# Side-chain changes in a minibinder against nucleoside 2-deoxyribosyltransferase

The target is nucleoside 2-deoxyribosyltransferase from the Patescibacteria group.

Target sequence: MKKVVICASAVFYQEAQEWKYRLESMGYEVIRIIQSISENDIDQYQKIHREHYAKMAECDMVFALNLEKRGISGYIGSSVFAEIAFAIGLNLVFNKNIQILYLNPIPNNLPCSDELTKWQKLGWIKQFQPSVIPELIK

Starting binder sequence: MTLKEAKEKFLEFKAKGTLTDEELREVFQIMKEAEDIYFANEGDGVAEEEFHAAAKVFDDVLSDNLGDESEEEIKNRFPDVDDSVIRFFFN

Folding the sequences together gives this model.
Amino acid sequence: MKKVVICASAVFYQEAQEWKYRLESMGYEVIRIIQSISENDIDQYQKIHREHYAKMAECDMVFALNLEKRGISGYIGSSVFAEIAFAIGLNLVFNKNIQILYLNPIPNNLPCSDELTKWQKLGWIKQFQPSVIPELIK
Amino acid sequence: MTLKEAKEKFLEFKAKGTLTDEELREVFQIMKEAEDIYFANEGDGVAEEEFHAAAKVFDDVLSDNLGDESEEEIKNRFPDVDDSVIRFFFN
């Protein structure tokens, strides 16, 4: 059973829960989703990131749920970008075989867009293939 | 204030559409209070669900009013607003 970590902006908490349900109905085990962080509590920041990154190191798949935010389709913020980079680093340096998937096409107008586009061209990240899912996401 | 009340207040602001700077300061303050309630109830599944429902409406209100502004522009415009609530919108 493949273990999945869902990475998304915290505003997509409900959508992440729906995707957890969908992935689990297909036989995946979702071991972590988004958890909101207090920016004013540096100890909580450390604790939450350690737990999240530890789960990412255990998983078989990172699923970046990049939905529309601030009028940008396929939005990826700084935290999700860092999480994708971490999973790439585990693959490149420690010979992990984590599948790193994103839902929507990579936009060209984010601070991280150039890096994400290069990673997509290198095959380090790939778009999730909805054609293998019996029911499309709305 | 409860997390459900925070969501209802954000819905009221959303229904108004365009907000003044003073109204936006109130929106930011309500979000800060919601964060404080949520983090005081860490591990409570009801608090987690209610917080994120309120946070989604907060994000919609800010998108309607501040969607074109950078994080730095918002910090300069609202220097007395807690960075955590501004960062939440951009994360």

Nothing here was measured experimentally; the structures and the effects on binding are all computational predictions.

## Step 1: N91→A

The binder's C-terminal N91 hydrogen-bonds to target S9 and K69 through its backbone, and to target S79 through its side chain. Trimming it to alanine is expected to hurt, so the starting design remains the incumbent. The mutant cannot be placed reliably on the target, but the missing amide is a plausible cause.

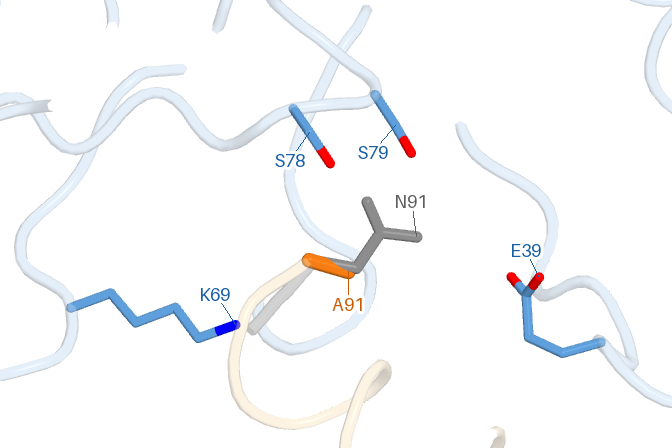
N91→A near target E39, K69, S78 and S79, with the old side chain gray, the new one orange and target residues blue. These views use one predicted model apiece and draw its polar contacts as dashes; the discussion ignores those that don't recur across predictions.

## Step 2: E49→Q and F90→L

Binder E49, in helix 3, has no consistent partner, while F90, in helix 5, rests against target R70 and makes a backbone hydrogen bond to target Y75. Together the mutations are predicted to stabilize the complex, and both are kept.

L90 retains the backbone bond without the R70 packing, and Q49 grazes target Q14. Binder K56 gains contact with target V11, while binder R87 loses its hydrogen bond to target S78. The ring at position 90 seems dispensable, though either mutation could supply the gain.

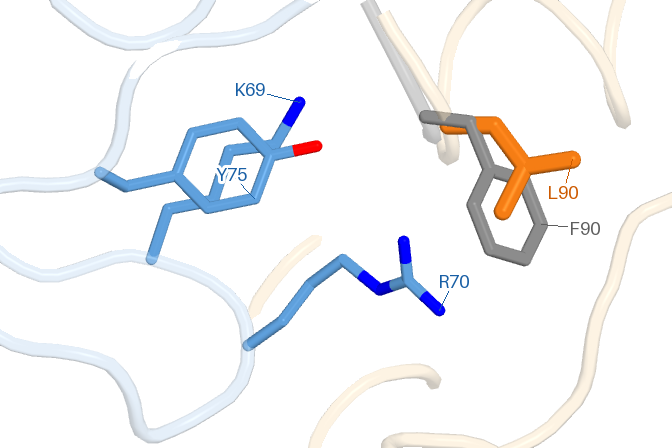
F90→L beside target K69, R70 and Y75.

## Step 3: S84→G

In helix 5, binder S84 lies against target E39. Glycine here is expected to help, and it joins the incumbent. The backbone at this position now hydrogen-bonds to target N40, perhaps because removing the side chain lets the helix approach that loop more closely.

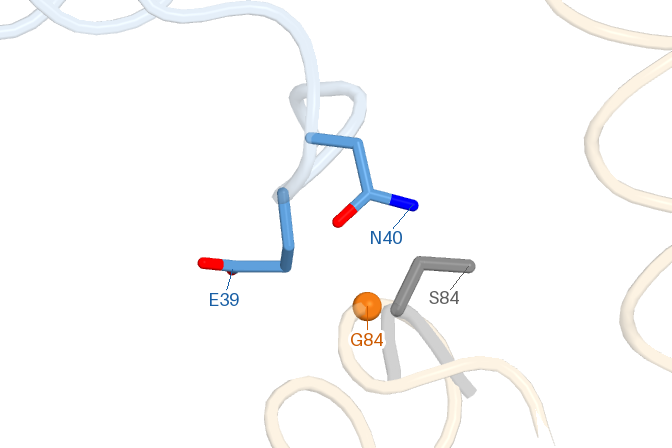
S84→G with target E39 and N40.

## Step 4: R87→N and N91→S

Binder R87, in helix 5, leans on target E39. In the incumbent, N91 hydrogen-bonds to target S78 and S79, and through its backbone to S9 and K69. The pair is predicted to destabilize the complex and is dropped.

N87 still meets E39, but S91 keeps only the backbone bond to K69, and binder G84 lets go of target N40. Serine may be too short to replace the amide, although its effect is not isolated.

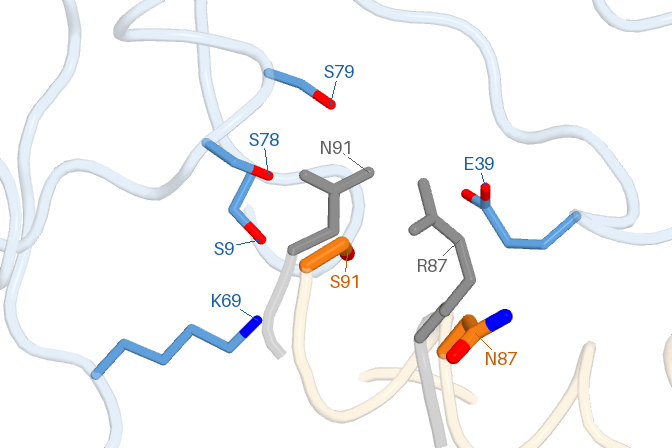
R87→N and N91→S among target S9, E39, K69, S78 and S79.

## Step 5: E69→T and F88→E

The backbone of binder loop residue E69 hydrogen-bonds to target R70, and F88, in helix 5, covers target A10 and V11. This combination is expected to hurt badly, so the incumbent stands.

T69 has no lasting contact, and E88 sits near the negative charge of target E39. Trading hydrophobic packing for repulsion is a likely explanation, with a possible contribution from position 69.

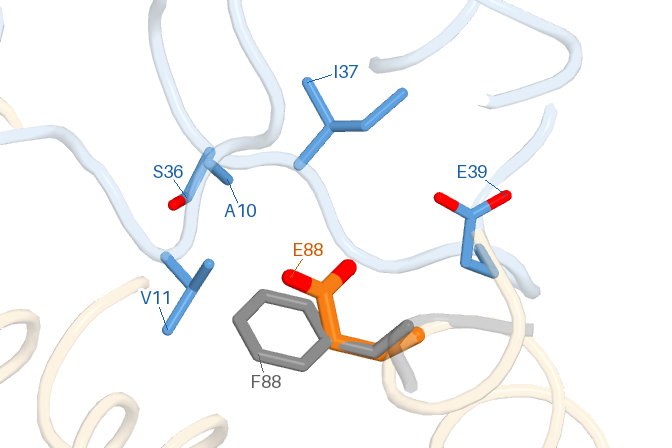
F88→E with target A10, V11, S36, I37 and E39.

## Step 6: Y38→L and N91→K

Binder Y38, in helix 2, only brushes target S36, whereas N91 holds the polar network around target S78 and S79. The mutations are predicted to destabilize the complex severely, and neither is kept.

L38 brushes S36 much as before. K91 abandons the network for a salt bridge with target E39, which binder R87 no longer touches. The ion pair probably cannot repay the lost hydrogen bonds, though removing the tyrosine may also cost something.

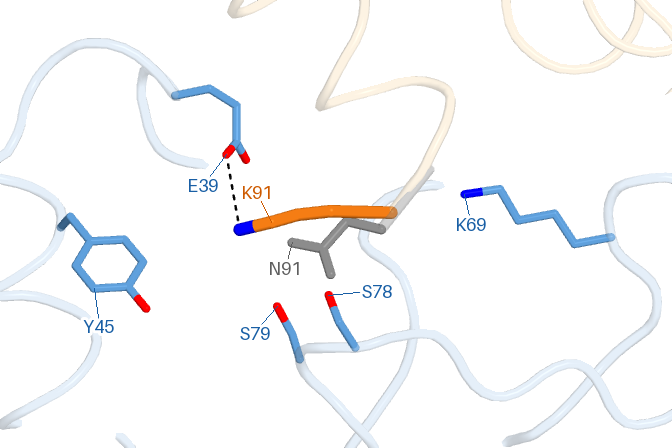
N91→K near target E39, Y45, K69, S78 and S79.

## Step 7: F39→W and F88→T

Binder F39, in helix 2, lies along target S36, I37 and S38, while F88 sits on target A10 and V11. Changing both is expected to hurt a great deal, and the incumbent is retained.

No trustworthy bound arrangement emerges to explain why. Tryptophan might crowd the target loop, and threonine might leave the hydrophobic patch poorly covered.

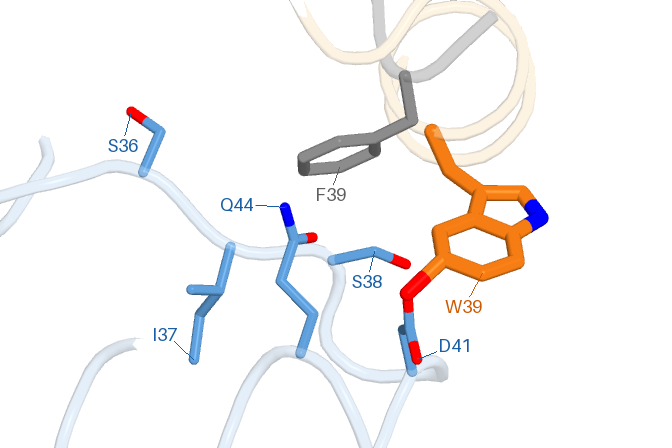
F39→W alongside target S36, I37, S38, D41 and Q44.

## Step 8: D59→E

From helix 3, binder D59 contacts target V11 and forms a salt bridge with target K69. Lengthening it by a methylene is predicted to destabilize the complex, so aspartate stays.

E59 touches both residues but loses the salt bridge, and a hydrogen bond from binder Q49 to target Q17 also goes. In this background, the longer side chain seems to place its charge less well.

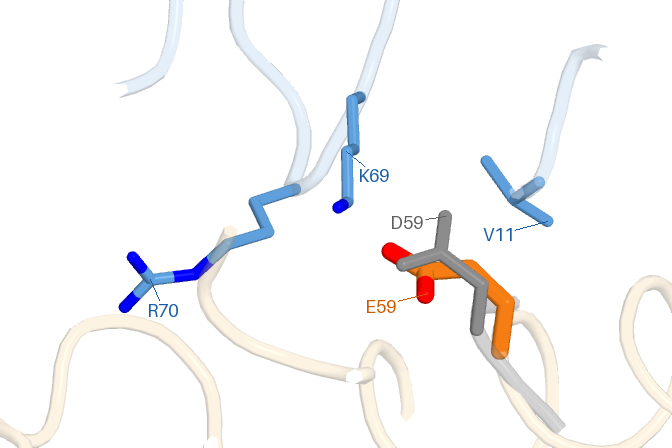
D59→E with target V11, K69 and R70.

## Step 9: R87→Q

Binder R87 rests on target E39. Glutamine is expected to make little difference, and the incumbent keeps arginine.

Q87 preserves the contact, which suggests that a positive charge is not essential here. Hydrogen bonds from binder Q49 to target Q17 and from binder N91 to the backbone of target S79 disappear at no evident cost.

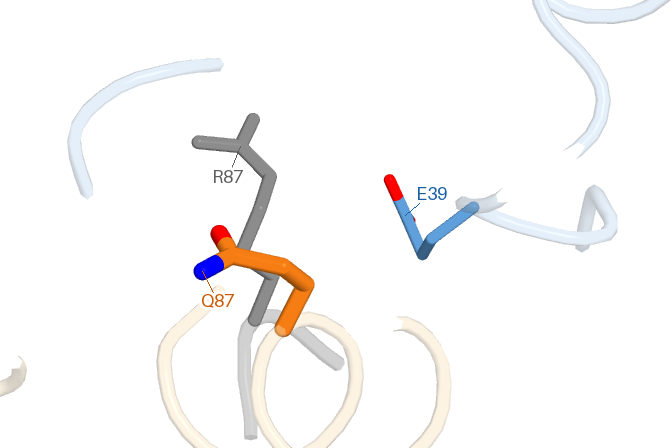
R87→Q next to target E39.

## Step 10: E42→I

Binder E42, in a loop, hydrogen-bonds to target Q44. Isoleucine is predicted to leave the complex about as stable as before, and it is not adopted.

I42 finds no regular partner, and the bond between binder G84 and target N40 is lost too. The Q44 interaction may be worth little, as is common when water can substitute for a polar partner.

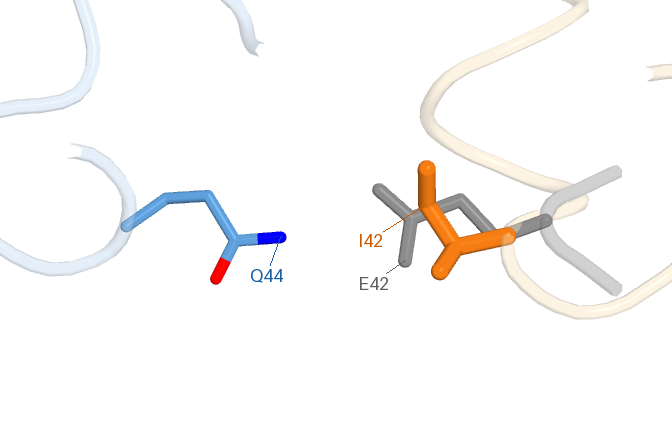
E42→I next to target Q44.

## Step 11: F39→L and H52→Y

Binder F39 spans target S36 to S38. Binder H52, in helix 3, sits against target Y13 and hydrogen-bonds to S36. The double mutation is expected to hurt and is set aside.

L39 touches target S38 and Q44, giving up S36 and I37. Y52 meets target A10 and Y13 but makes no bond to S36. A looser hold on that loop may outweigh a new salt bridge from binder E42 to target K47, but the blame cannot be divided between the mutations.

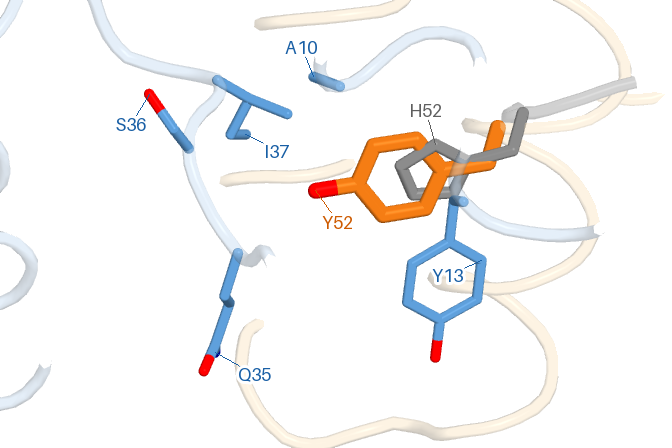
H52→Y among target A10, Y13, Q35, S36 and I37.

## Step 12: F39→K and E48→W

The ring of binder F39 covers the target's S36 to S38 stretch, and E48, in helix 3, both touches and hydrogen-bonds to target Y13. These replacements are predicted to destabilize the complex strongly, leaving the incumbent unchanged.

The binder's position becomes too uncertain to read contacts from. Lysine may be a poor substitute for a flat nonpolar face, and tryptophan may fit badly beside Y13.

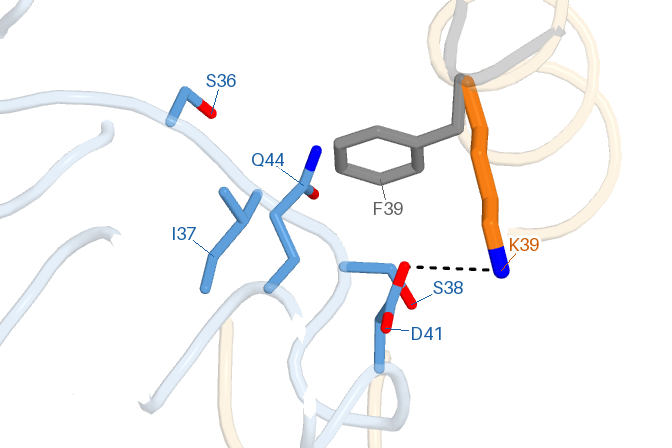
F39→K alongside target S36, I37, S38, D41 and Q44.

## Step 13: F89→Y

Binder F89, in helix 5, lies against target R70 and makes a backbone hydrogen bond to target K69. Adding a hydroxyl is expected to help, and this variant becomes the incumbent.

Y89 makes the same contacts, while binder G67 loses a backbone bond to R70, so the contacts do not explain the gain. A more polar ring may simply suit these charged surroundings.

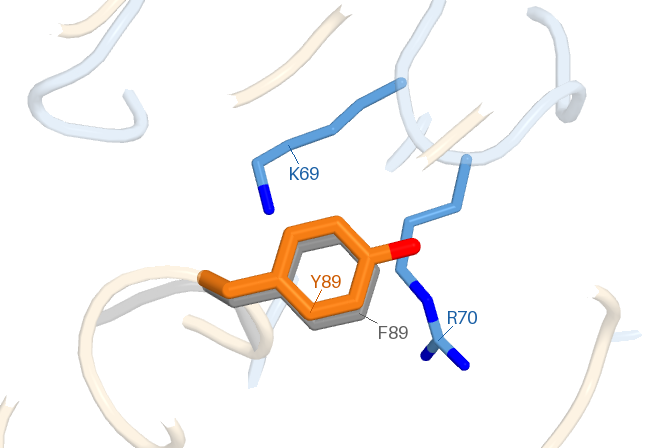
F89→Y beside target K69 and R70.

## Step 14: F88→R

Binder F88 provides nonpolar cover for target A10 and V11. Arginine in its place is predicted to destabilize the complex and is discarded.

R88 hydrogen-bonds to target S36 instead. The backbone of binder N91 picks up bonds to target S9 and K69, but binder K56, D59 and S63 lose interactions with target F12, K69 and R70, respectively. As a lone mutation, this gives the clearest evidence that position 88 prefers a hydrophobic side chain, consistent with steps 5 and 7.

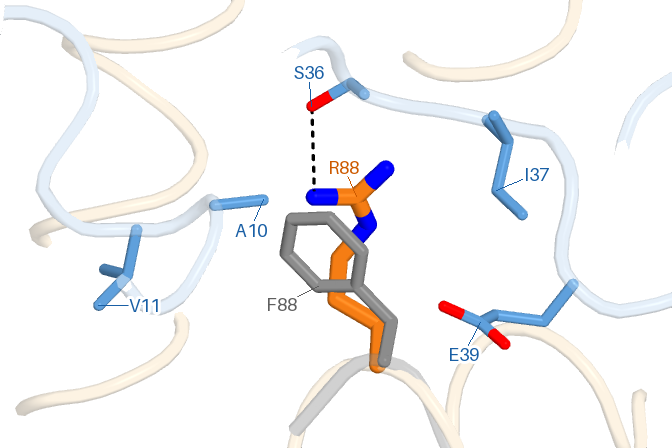
F88→R with target A10, V11, S36, I37 and E39.

## Step 15: H52→Y and D59→E

Binder H52 contacts target Y13 and hydrogen-bonds to S36, while binder D59 touches target V11 and pairs with the charge of K69. Made together, the mutations are predicted to stabilize the complex, and both enter the incumbent.

Y52 spreads across target V11, Y13 and Q14 while keeping the S36 bond, and E59 holds both V11 and the salt bridge. New hydrogen bonds link binder Y38 to target S36, and the backbones of binder F88 and N91 to target K69 and S9, respectively. Binder S63 and E69 lose their bonds to target R70.

Both mutations appeared in losing variants, in steps 8 and 11, where the salt bridge and the S36 bond were respectively missing. They may seat helix 3 better as a pair, but the presence of binder F39 and Y89 could also matter, so neither earns the credit alone.

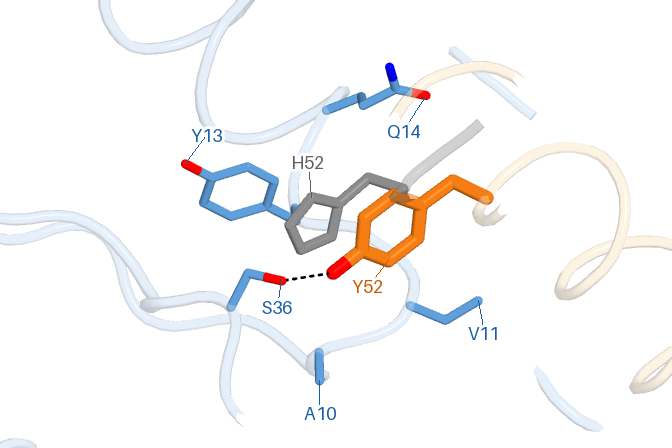
H52→Y among target A10, V11, Y13, Q14 and S36.

## Step 16: Y89→F

Binder Y89 rests against target R70, with its backbone bonded to target K69. Returning to phenylalanine is expected to hurt, so tyrosine stays. The contacts are again unchanged and offer no explanation, but the preference agrees with step 13, now in a different background.

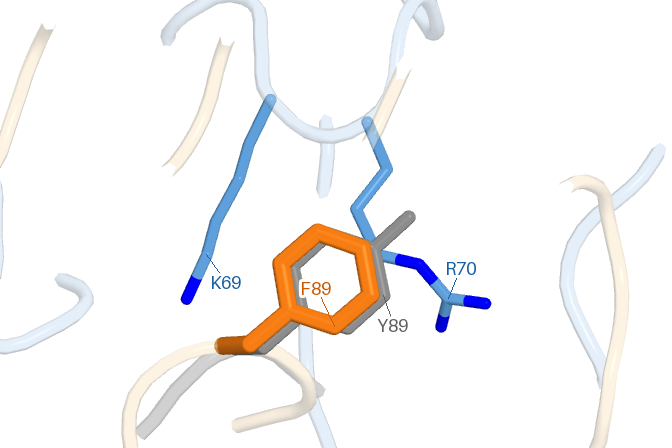
Y89→F beside target K69 and R70.

## The resulting design

The best design is the incumbent from step 15, carrying E49→Q, H52→Y, D59→E, S84→G, F89→Y and F90→L. It is predicted to form a much more stable complex than the starting binder, and its interface is modelled with confidence.

Final binder sequence: MTLKEAKEKFLEFKAKGTLTDEELREVFQIMKEAEDIYFANEGDGVAEQEFYAAAKVFEDVLSDNLGDESEEEIKNRFPDVDDGVIRFYLN

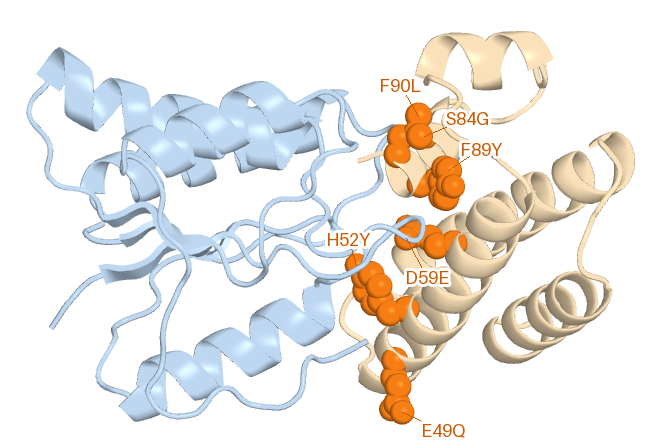
The whole final complex, with the target pale blue, the binder pale orange and side chains that differ from the start as orange spheres.

## What this target wants from a binder

In binder helix 5, the predictions favor phenylalanine at 88 over target A10 and V11, and tyrosine at 89 against target R70. Backbone hydrogen bonds feature here too, with glycine at 84 reaching target N40 and leucine sufficing at 90 beside target Y75. At the C-terminus, asparagine at 91 is preferred, probably for its amide's bonds to target S78 and S79.

Along binder helix 3, the favored arrangement has E48 and Y52 against target Y13, with K56 and E59 touching target V11 and forming salt bridges to target E15 and K69, respectively. Y52 and E59 are supported only as a pair. In helix 2, F39 on target S36 to S38 looks worth keeping, although every replacement came with a second mutation. Binder positions 42 and 87 appear more tolerant.

The predictions argue against charged or small polar residues at binder position 88, especially an acid near target E39, and against shortening N91 or exchanging its hydrogen bonds for a salt bridge.